# Mutating a minibinder against a Sphingomonadaceae chitinase

The target was a chitinase from Sphingomonadaceae, possibly a single domain of it.

Target sequence: MVALSNAGAFFVGVRKITGPLDSQQVDIVNRLLAAAEGWGVAWLAYGLATAWHEARLKPIEEWGKGKGRPYGKVDETGKAPYGRGLVQLTWAANYQRADDELKLKGKLAKDYALALDPDIAVKILVRGMAKGWFTGKSLATYLGAGLGTDEEFRDCRRIINGSDRAELVAGYALKFQNALVAGGWK

Starting binder sequence: SLERILRDFEQAMGNILNQFIQRFEKLIEEGGSPEEKAKLVKRYLKFMIRLFKWFLESVEEEEEEEKKQ

Predicted structure:
Amino acid sequence: MVALSNAGAFFVGVRKITGPLDSQQVDIVNRLLAAAEGWGVAWLAYGLATAWHEARLKPIEEWGKGKGRPYGKVDETGKAPYGRGLVQLTWAANYQRADDELKLKGKLAKDYALALDPDIAVKILVRGMAKGWFTGKSLATYLGAGLGTDEEFRDCRRIINGSDRAELVAGYALKFQNALVAGGWK
Amino acid sequence: SLERILRDFEQAMGNILNQFIQRFEKLIEEGGSPEEKAKLVKRYLKFMIRLFKWFLESVEEEEEEEKKQ
């Protein structure tokens, strides 16, 4: 059983990272906590850090809509698979994999905007990071059962991307980890 | 630039190939049918074909932009 024992302490810690949260951001955080059943503190800390870094805890479209990038070109769906959601999901192959794994029967693969739905965005982040959908690397690749170290969190950047901004996101993860510990996440 | 276009191509192709290998190996482990295996292969081939078309178009567009300068 995994839950916060002190939600107040957790959110105090979170706001030290994010500043004030609006109701949509609080909703996303709560959805991430609920979807991360069985996750330890380190895994969830990095999930929160990723959602904060990539999307400011809102399932948004990437600014610029992929202009100049291969994933920004309109394909046979009539749409372009540019960044959307909490992980900023990109590439038709990643959208197809998410569709298959979530058993969406083509709905996401044919309409990339479905990745903006809060429930779907959260599932993509949680399941994709746990199973290595994006790069083949997963949370289990870099993190054990205990608390994560700075070096381990830096390596986790490879779950989503190469190593760009690895130090920054690791810094977020360490702070989210502290907030989760203060909130008594088990 | 052609260097950025090539870099984007390499990253995208690498992602497609890594994902294909991971999913195909899992399909083998789970005892996937020949039909399921063929469907997965065709899907990823289509992703690769589109990426090659994008690459060619991007090189042609870069060539045209350089003529304007």

Nothing here was measured: the structures were predicted, and every statement about binding was inferred from them.

## Mutant 1: A12G, F47L and S58A

With A12G, F47L and S58A together, the modelled interaction got much stronger than in the starting design. Binder A12 had rested against target W91, which glycine only grazed, while binder Q11 and N15 moved into contact with that tryptophan. On the second helix, F47 had covered target A92, A93 and Q96, whereas leucine kept only A93. Position 58 had no consistent contact before or after. Binder Q19 also gained a hydrogen bond to target R97, and Q22 lost one to the backbone of target K131.

Smaller side chains may have let the binder settle better, but this mutant alone could not apportion the credit. All three mutations were carried forward as the running best.

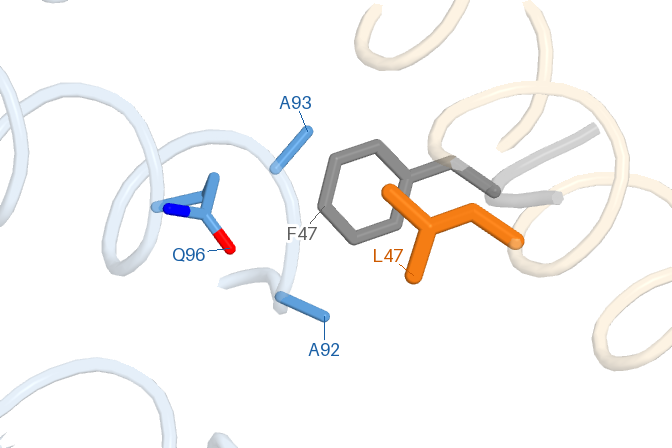
F47L beside target A92, A93 and Q96, with the old side chain in gray, the new one in orange and target residues in blue. In every panel, a dashed line is a polar contact in that particular model; the text goes by what most predictions agree on, which may be fewer bonds.

## Mutant 2: W54G

W54G was predicted to improve binding. The tryptophan, on the second helix, had lain across target R69, P70 and K73, and glycine merely skimmed the last two. The first helix's contacts shifted too: R4, I5 and D8 met target R69, P70 and W91, respectively, while Q11 and N15 left W91 and N15 lost a hydrogen bond to target N94.

The large ring may have been propping the binder away from this target loop despite its own contacts. G54 joined the running best.

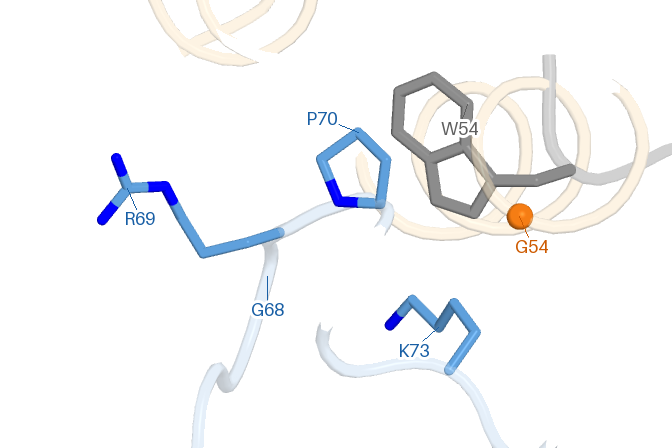
W54G with target G68, R69, P70 and K73.

## Mutant 3: L47E

The predicted effect of L47E was strongly negative. In the running best, L47 now covered target A92, A93 and Q96. Glutamate reached only A93, hydrogen bonding to its backbone. Binder R50 gained a salt bridge with target D75, but D8 came off target W91 and Q19 off A93.

Two alanines offer a mostly nonpolar surface, so one hydrogen bond probably could not repay the cost of stripping water from a carboxylate. Leucine stayed.

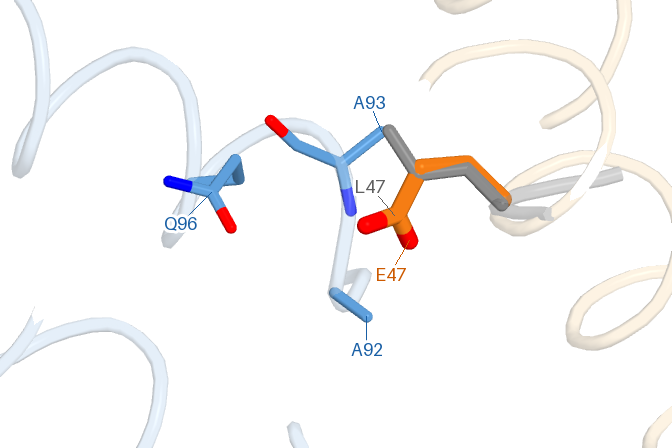
L47E next to target A92, A93 and Q96.

## Mutant 4: G54I

G54I was predicted to destabilize the complex. Isoleucine pressed against target P70, K73 and D75, where glycine had made little or no contact, and binder R50 gained a salt bridge to target D75 and a hydrogen bond to Y112. On the first helix, however, I5 lost target P70 and I16 lost A93.

As with tryptophan, a bulky hydrophobic residue here seemed to buy local contacts at the other helix's expense. The running best kept G54.

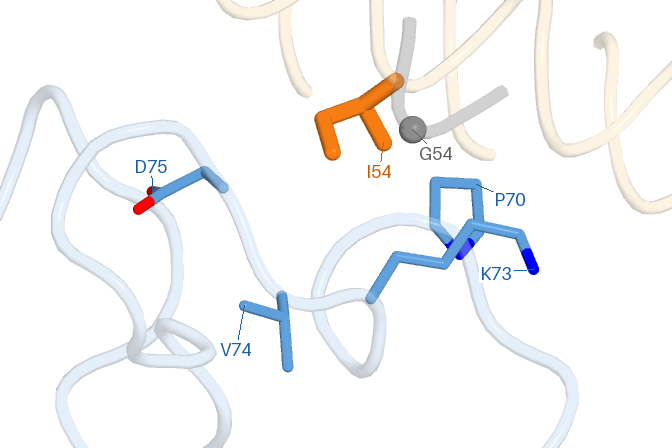
G54I among target P70, K73, V74 and D75.

## Mutant 5: F55L

F55L left the modelled interaction essentially unchanged. Phenylalanine and leucine each just brushed target P70 from the second helix, which suggested that the interface had little use for the aromatic ring. The mutation was not retained.

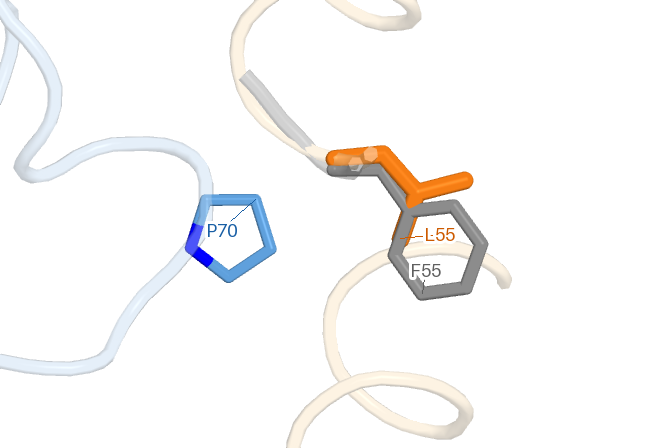
F55L near target P70.

## Mutant 6: G12W, L47W and G54I

Combining G12W, L47W and G54I was predicted to be very damaging. Each new side chain found the target: W12 lay against W91, W47 against A92, A93 and Q96, and I54 against P70 and K73. Binder N15, R50 and F55 picked up contacts as well. Yet binder D8 lost its packing with target P70 and W91, and I16 lost A93.

The added bulk plausibly displaced the first helix. G54I had already been unfavorable alone, but the two tryptophans' shares could not be separated. None of the three was kept.

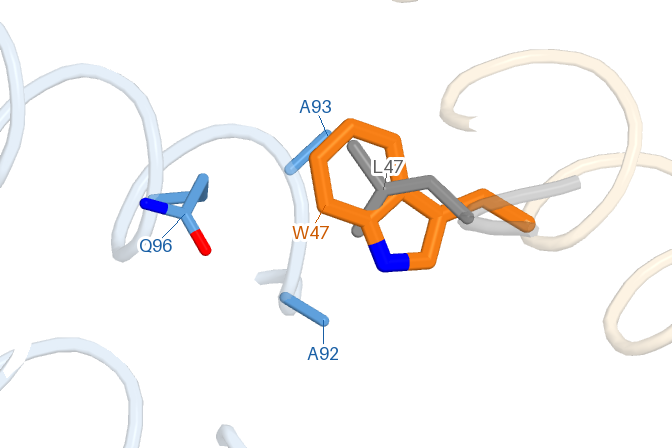
L47W with target A92, A93 and Q96.

## Mutant 7: R4E

The charge reversal R4E was predicted to be tolerated, with no real gain. Near the start of the first helix, R4 had leaned on target R69, bringing two positive charges together. Glutamate made no lasting contact with the target. Relief from repulsion may have been offset by the lost packing, and R4 remained in the running best.

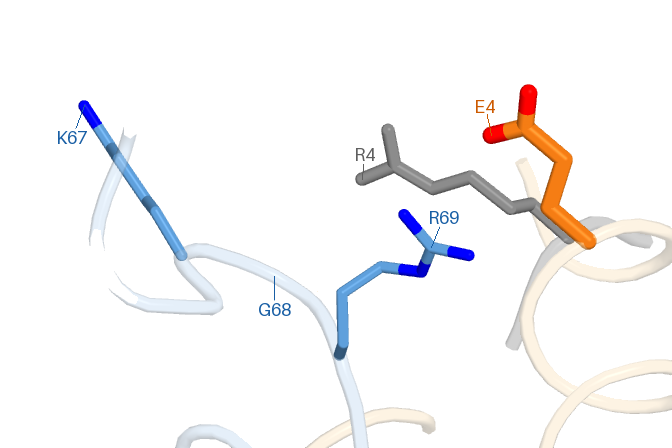
R4E alongside target K67, G68 and R69.

## Mutant 8: I5V

For I5V, the predicted effect was neutral. Valine sat against target P70 just as isoleucine had, so either branched hydrophobic residue appeared long enough to reach the proline from the first helix. The running best was left as it was.

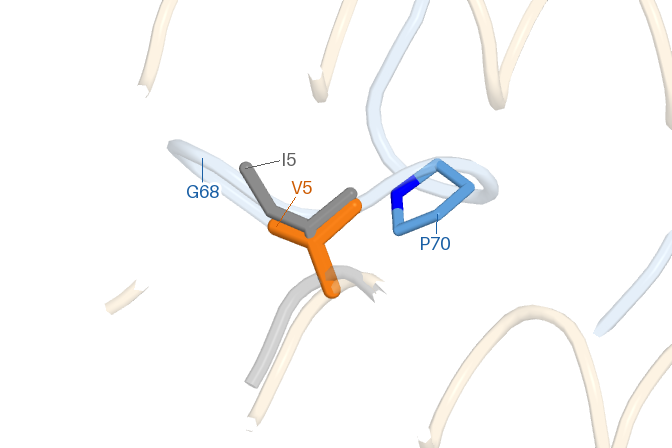
I5V beside target G68 and P70.

## Mutant 9: R43L

R43L was predicted to stabilize the complex. From the second helix, arginine had contacted target Q96 and formed a salt bridge with target D100. Leucine kept Q96 and gave up the bridge, so the contacts alone did not explain the gain.

Binder R23 already paired with D100, and target R97 was close by, so another positive charge may have been more burden than help. L43 was carried forward.

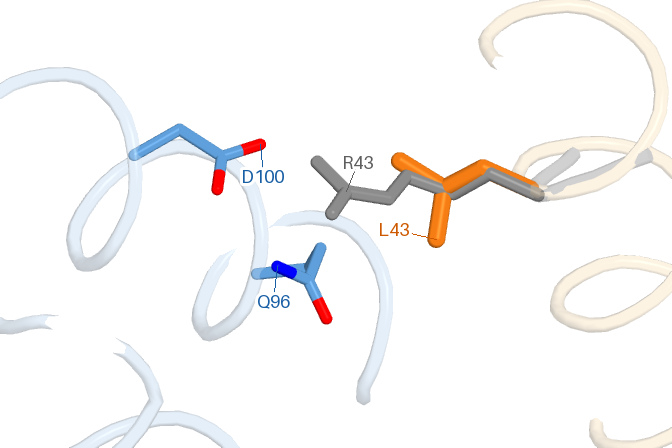
R43L with target Q96 and D100.

## Mutant 10: R50I

The modelled interaction was about as strong with R50I as without it. On the second helix, arginine had lain along target D75 and made a salt bridge with E76. Isoleucine kept D75 and added target A92, while binder R23 lost its packing with target R97. The new nonpolar contact may have made up for the missing charge pair. R50 was retained.

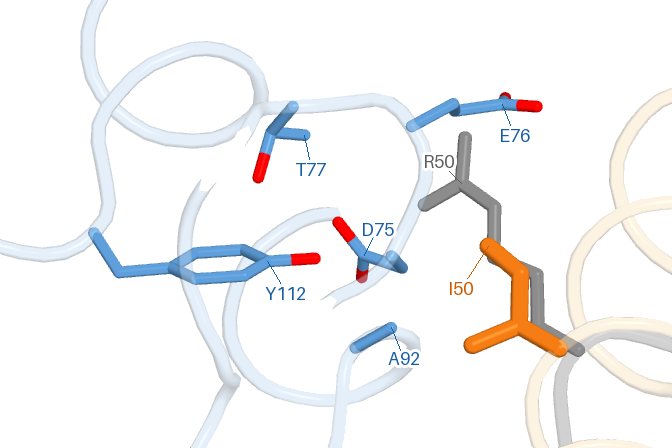
R50I amid target D75, E76, T77, A92 and Y112.

## Mutant 11: G12A, L43R and R50K

Together, G12A, L43R and R50K were predicted to impair binding severely. A12 returned to target W91, R43 recovered its salt bridge with target D100, and K50 paired with both target D75 and E76, where arginine had paired only with E76. Binder N15 also reached target T135.

These added contacts gave no obvious reason for the decline. L43R did undo a favorable mutation, but lysine's own effect could not be read from this combination. The set was discarded.

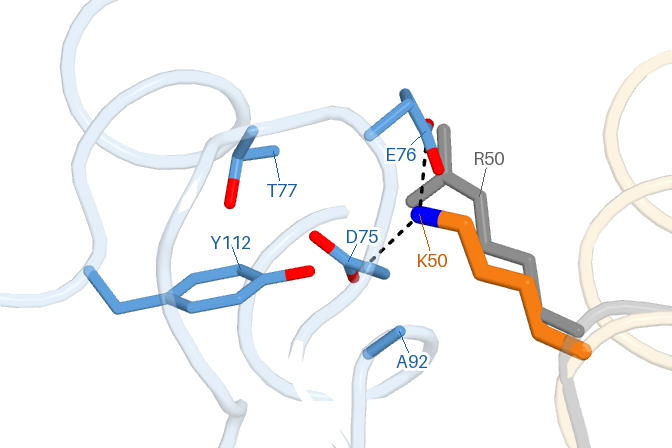
R50K with target D75, E76, T77, A92 and Y112.

## Mutant 12: G54A

G54A was predicted to leave binding much the same. Alanine turned glycine's faint touch on target P70 into a proper contact, and binder R50 slipped off target D75. There seemed to be room for a methyl group, since the first-helix contacts lost with isoleucine survived. Glycine stayed in the running best.

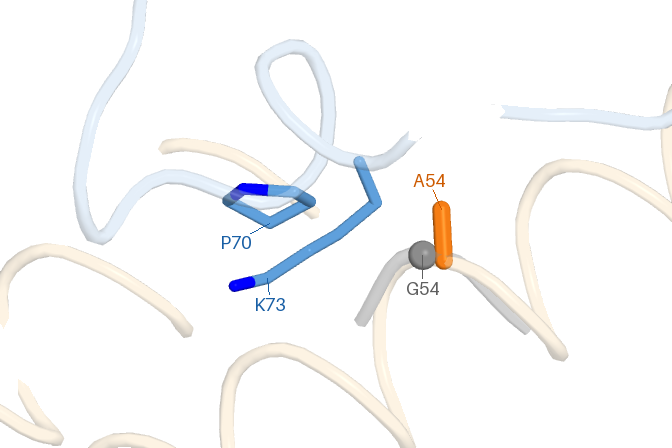
G54A next to target P70 and K73.

## Mutant 13: Q19M, R23M and L47A

With Q19M, R23M and L47A, the modelled interaction got far weaker. On the first helix, M19 still lay against target A93 and R97 but lacked glutamine's hydrogen bond to N94. M23 made no steady contact, forfeiting arginine's salt bridge with target D100. A47 hardly reached target A93, leaving leucine's patch mostly uncovered. Binder Q11 lost a hydrogen bond to target N161, while Q22 gained one to the backbone of G132.

Polar and nonpolar contacts with the same target helix vanished at once, so no single mutation could be blamed. None was carried forward.

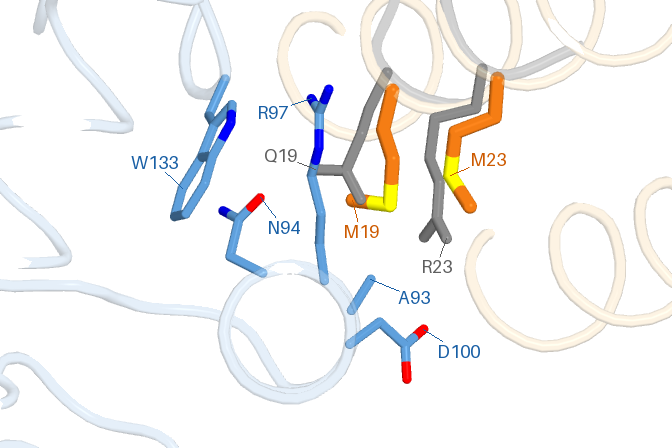
Q19M and R23M with target A93, N94, R97, D100 and W133.

## Mutant 14: G54E

G54E was predicted to be advantageous. Glutamate settled against target P70 and K73, which glycine had only skimmed. Binder Q11 gained a hydrogen bond to target W91, and binder R50 switched its salt bridge from target E76 to D75 and its packing from D75 to A92.

A flexible, acidic side chain probably suited this lysine- and arginine-rich loop better than hydrophobic bulk did, although no salt bridge to K73 appeared. E54 entered the running best.

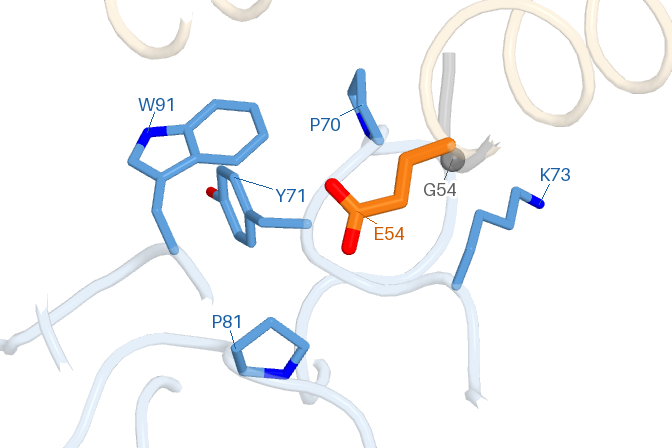
G54E among target P70, Y71, K73, P81 and W91.

## Mutant 15: D8F, Q11L and A58Y

D8F, Q11L and A58Y jointly had a large negative predicted effect. The binder could no longer be placed reliably on the target, so its new contacts were unknown. Previously, D8 had formed a salt bridge with target R69 and touched P70 and W91, Q11 had hydrogen bonded to target W91 and N161, and A58 had sat against target P70.

Phenylalanine and leucine could not supply those polar bonds, and tyrosine may have crowded the proline, but neither explanation was tested separately. All three mutations were dropped.

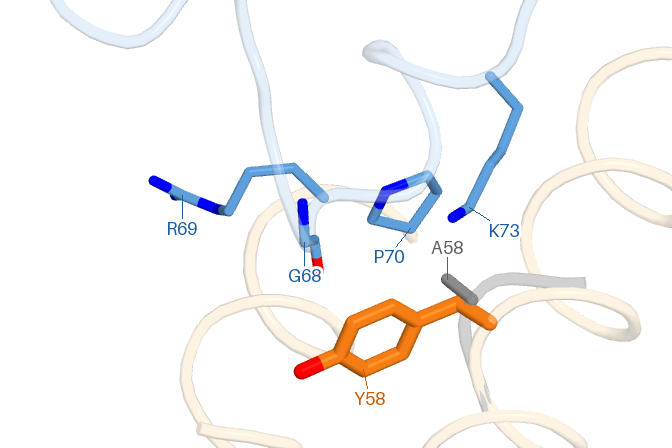
A58Y with target G68, R69, P70 and K73, shown by laying the mutant onto the earlier design's pose.

## Mutant 16: G12A

On its own, G12A was predicted to impair binding. Alanine made fuller contact with target W91 than glycine had, and binder N15, Q19 and F55 gained contacts with target T135, the W133 backbone and P70, respectively. Meanwhile, the start of the first helix lost packing: R4 with target R69, and both I5 and D8 with P70.

Even a methyl group seemed to act as a wedge against W91, consistent with the combinations that put alanine or tryptophan here. G12 was kept.

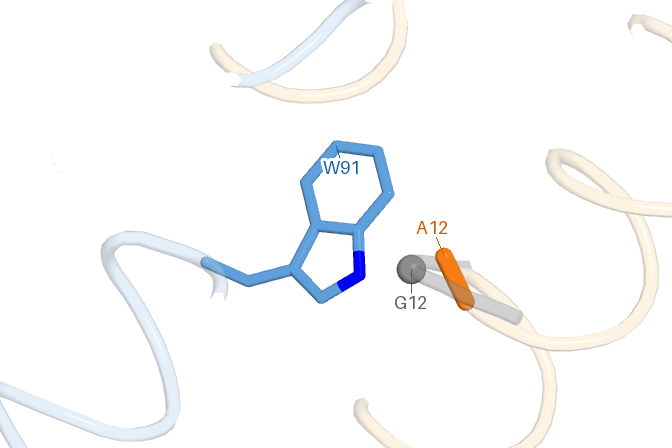
G12A facing target W91.

## Mutant 17: R50S

R50S was predicted to destabilize the complex greatly. Arginine had provided a salt bridge to target D75, packing with A92 and a hydrogen bond to Y112, whereas serine scarcely reached D75. Binder D8 gained packing with target R69, but binder E54 now sat near target D75, acid against acid.

Isoleucine had been tolerated here while position 54 was glycine, so serine may have been too small, or E54 may have made the positive charge more important, or both. The running best kept R50.

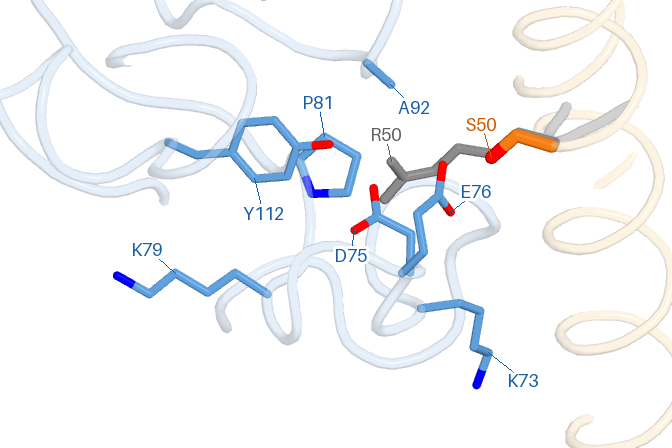
R50S with target K73, D75, E76, K79, P81, A92 and Y112.

## The final design and what this target wants

The best design overall was mutant 14, which carried A12G, R43L, F47L, W54E and S58A relative to the start. Its interface was confidently modelled, and its predicted binding was far stronger than the starting design's.

Final sequence: SLERILRDFEQGMGNILNQFIQRFEKLIEEGGSPEEKAKLVKLYLKLMIRLFKEFLEAVEEEEEEEKKQ

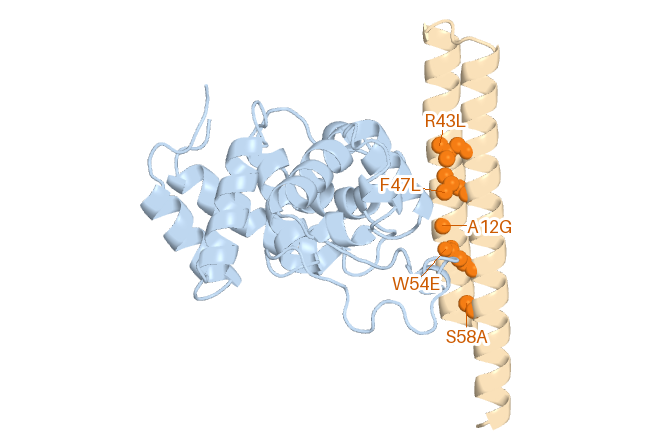
The whole final complex, with the target in pale blue, the binder in pale orange and side chains that differ from the start as orange spheres.

Around target W91, the predictions favored glycine at binder position 12, apparently so that the first helix could lie close. That helix carried much of the polar interface: D8 with target R69, Q11 with W91 and N161, Q19 with N94, and R23 with D100. These four binder residues were only replaced in combinations, so their individual worth remained uncertain.

Along the target helix bearing A92, A93 and Q96, the predictions favored leucine at binder positions 43 and 47. Position 50 appeared to need enough reach to engage target D75, with arginine also able to offset the nearby acids. Facing target P70 and K73, glutamate did best at binder position 54, followed by glycine or alanine. Binder positions 4, 5 and 55 each tolerated the one substitution tried.

The predictions argued against enlarging position 12, glutamate at 47, serine at 50, bulky hydrophobic residues at 54, and swapping the first helix's polar contacts for nonpolar ones. A side chain that gained contacts of its own was often predicted to be damaging when the first helix lost its fit in return.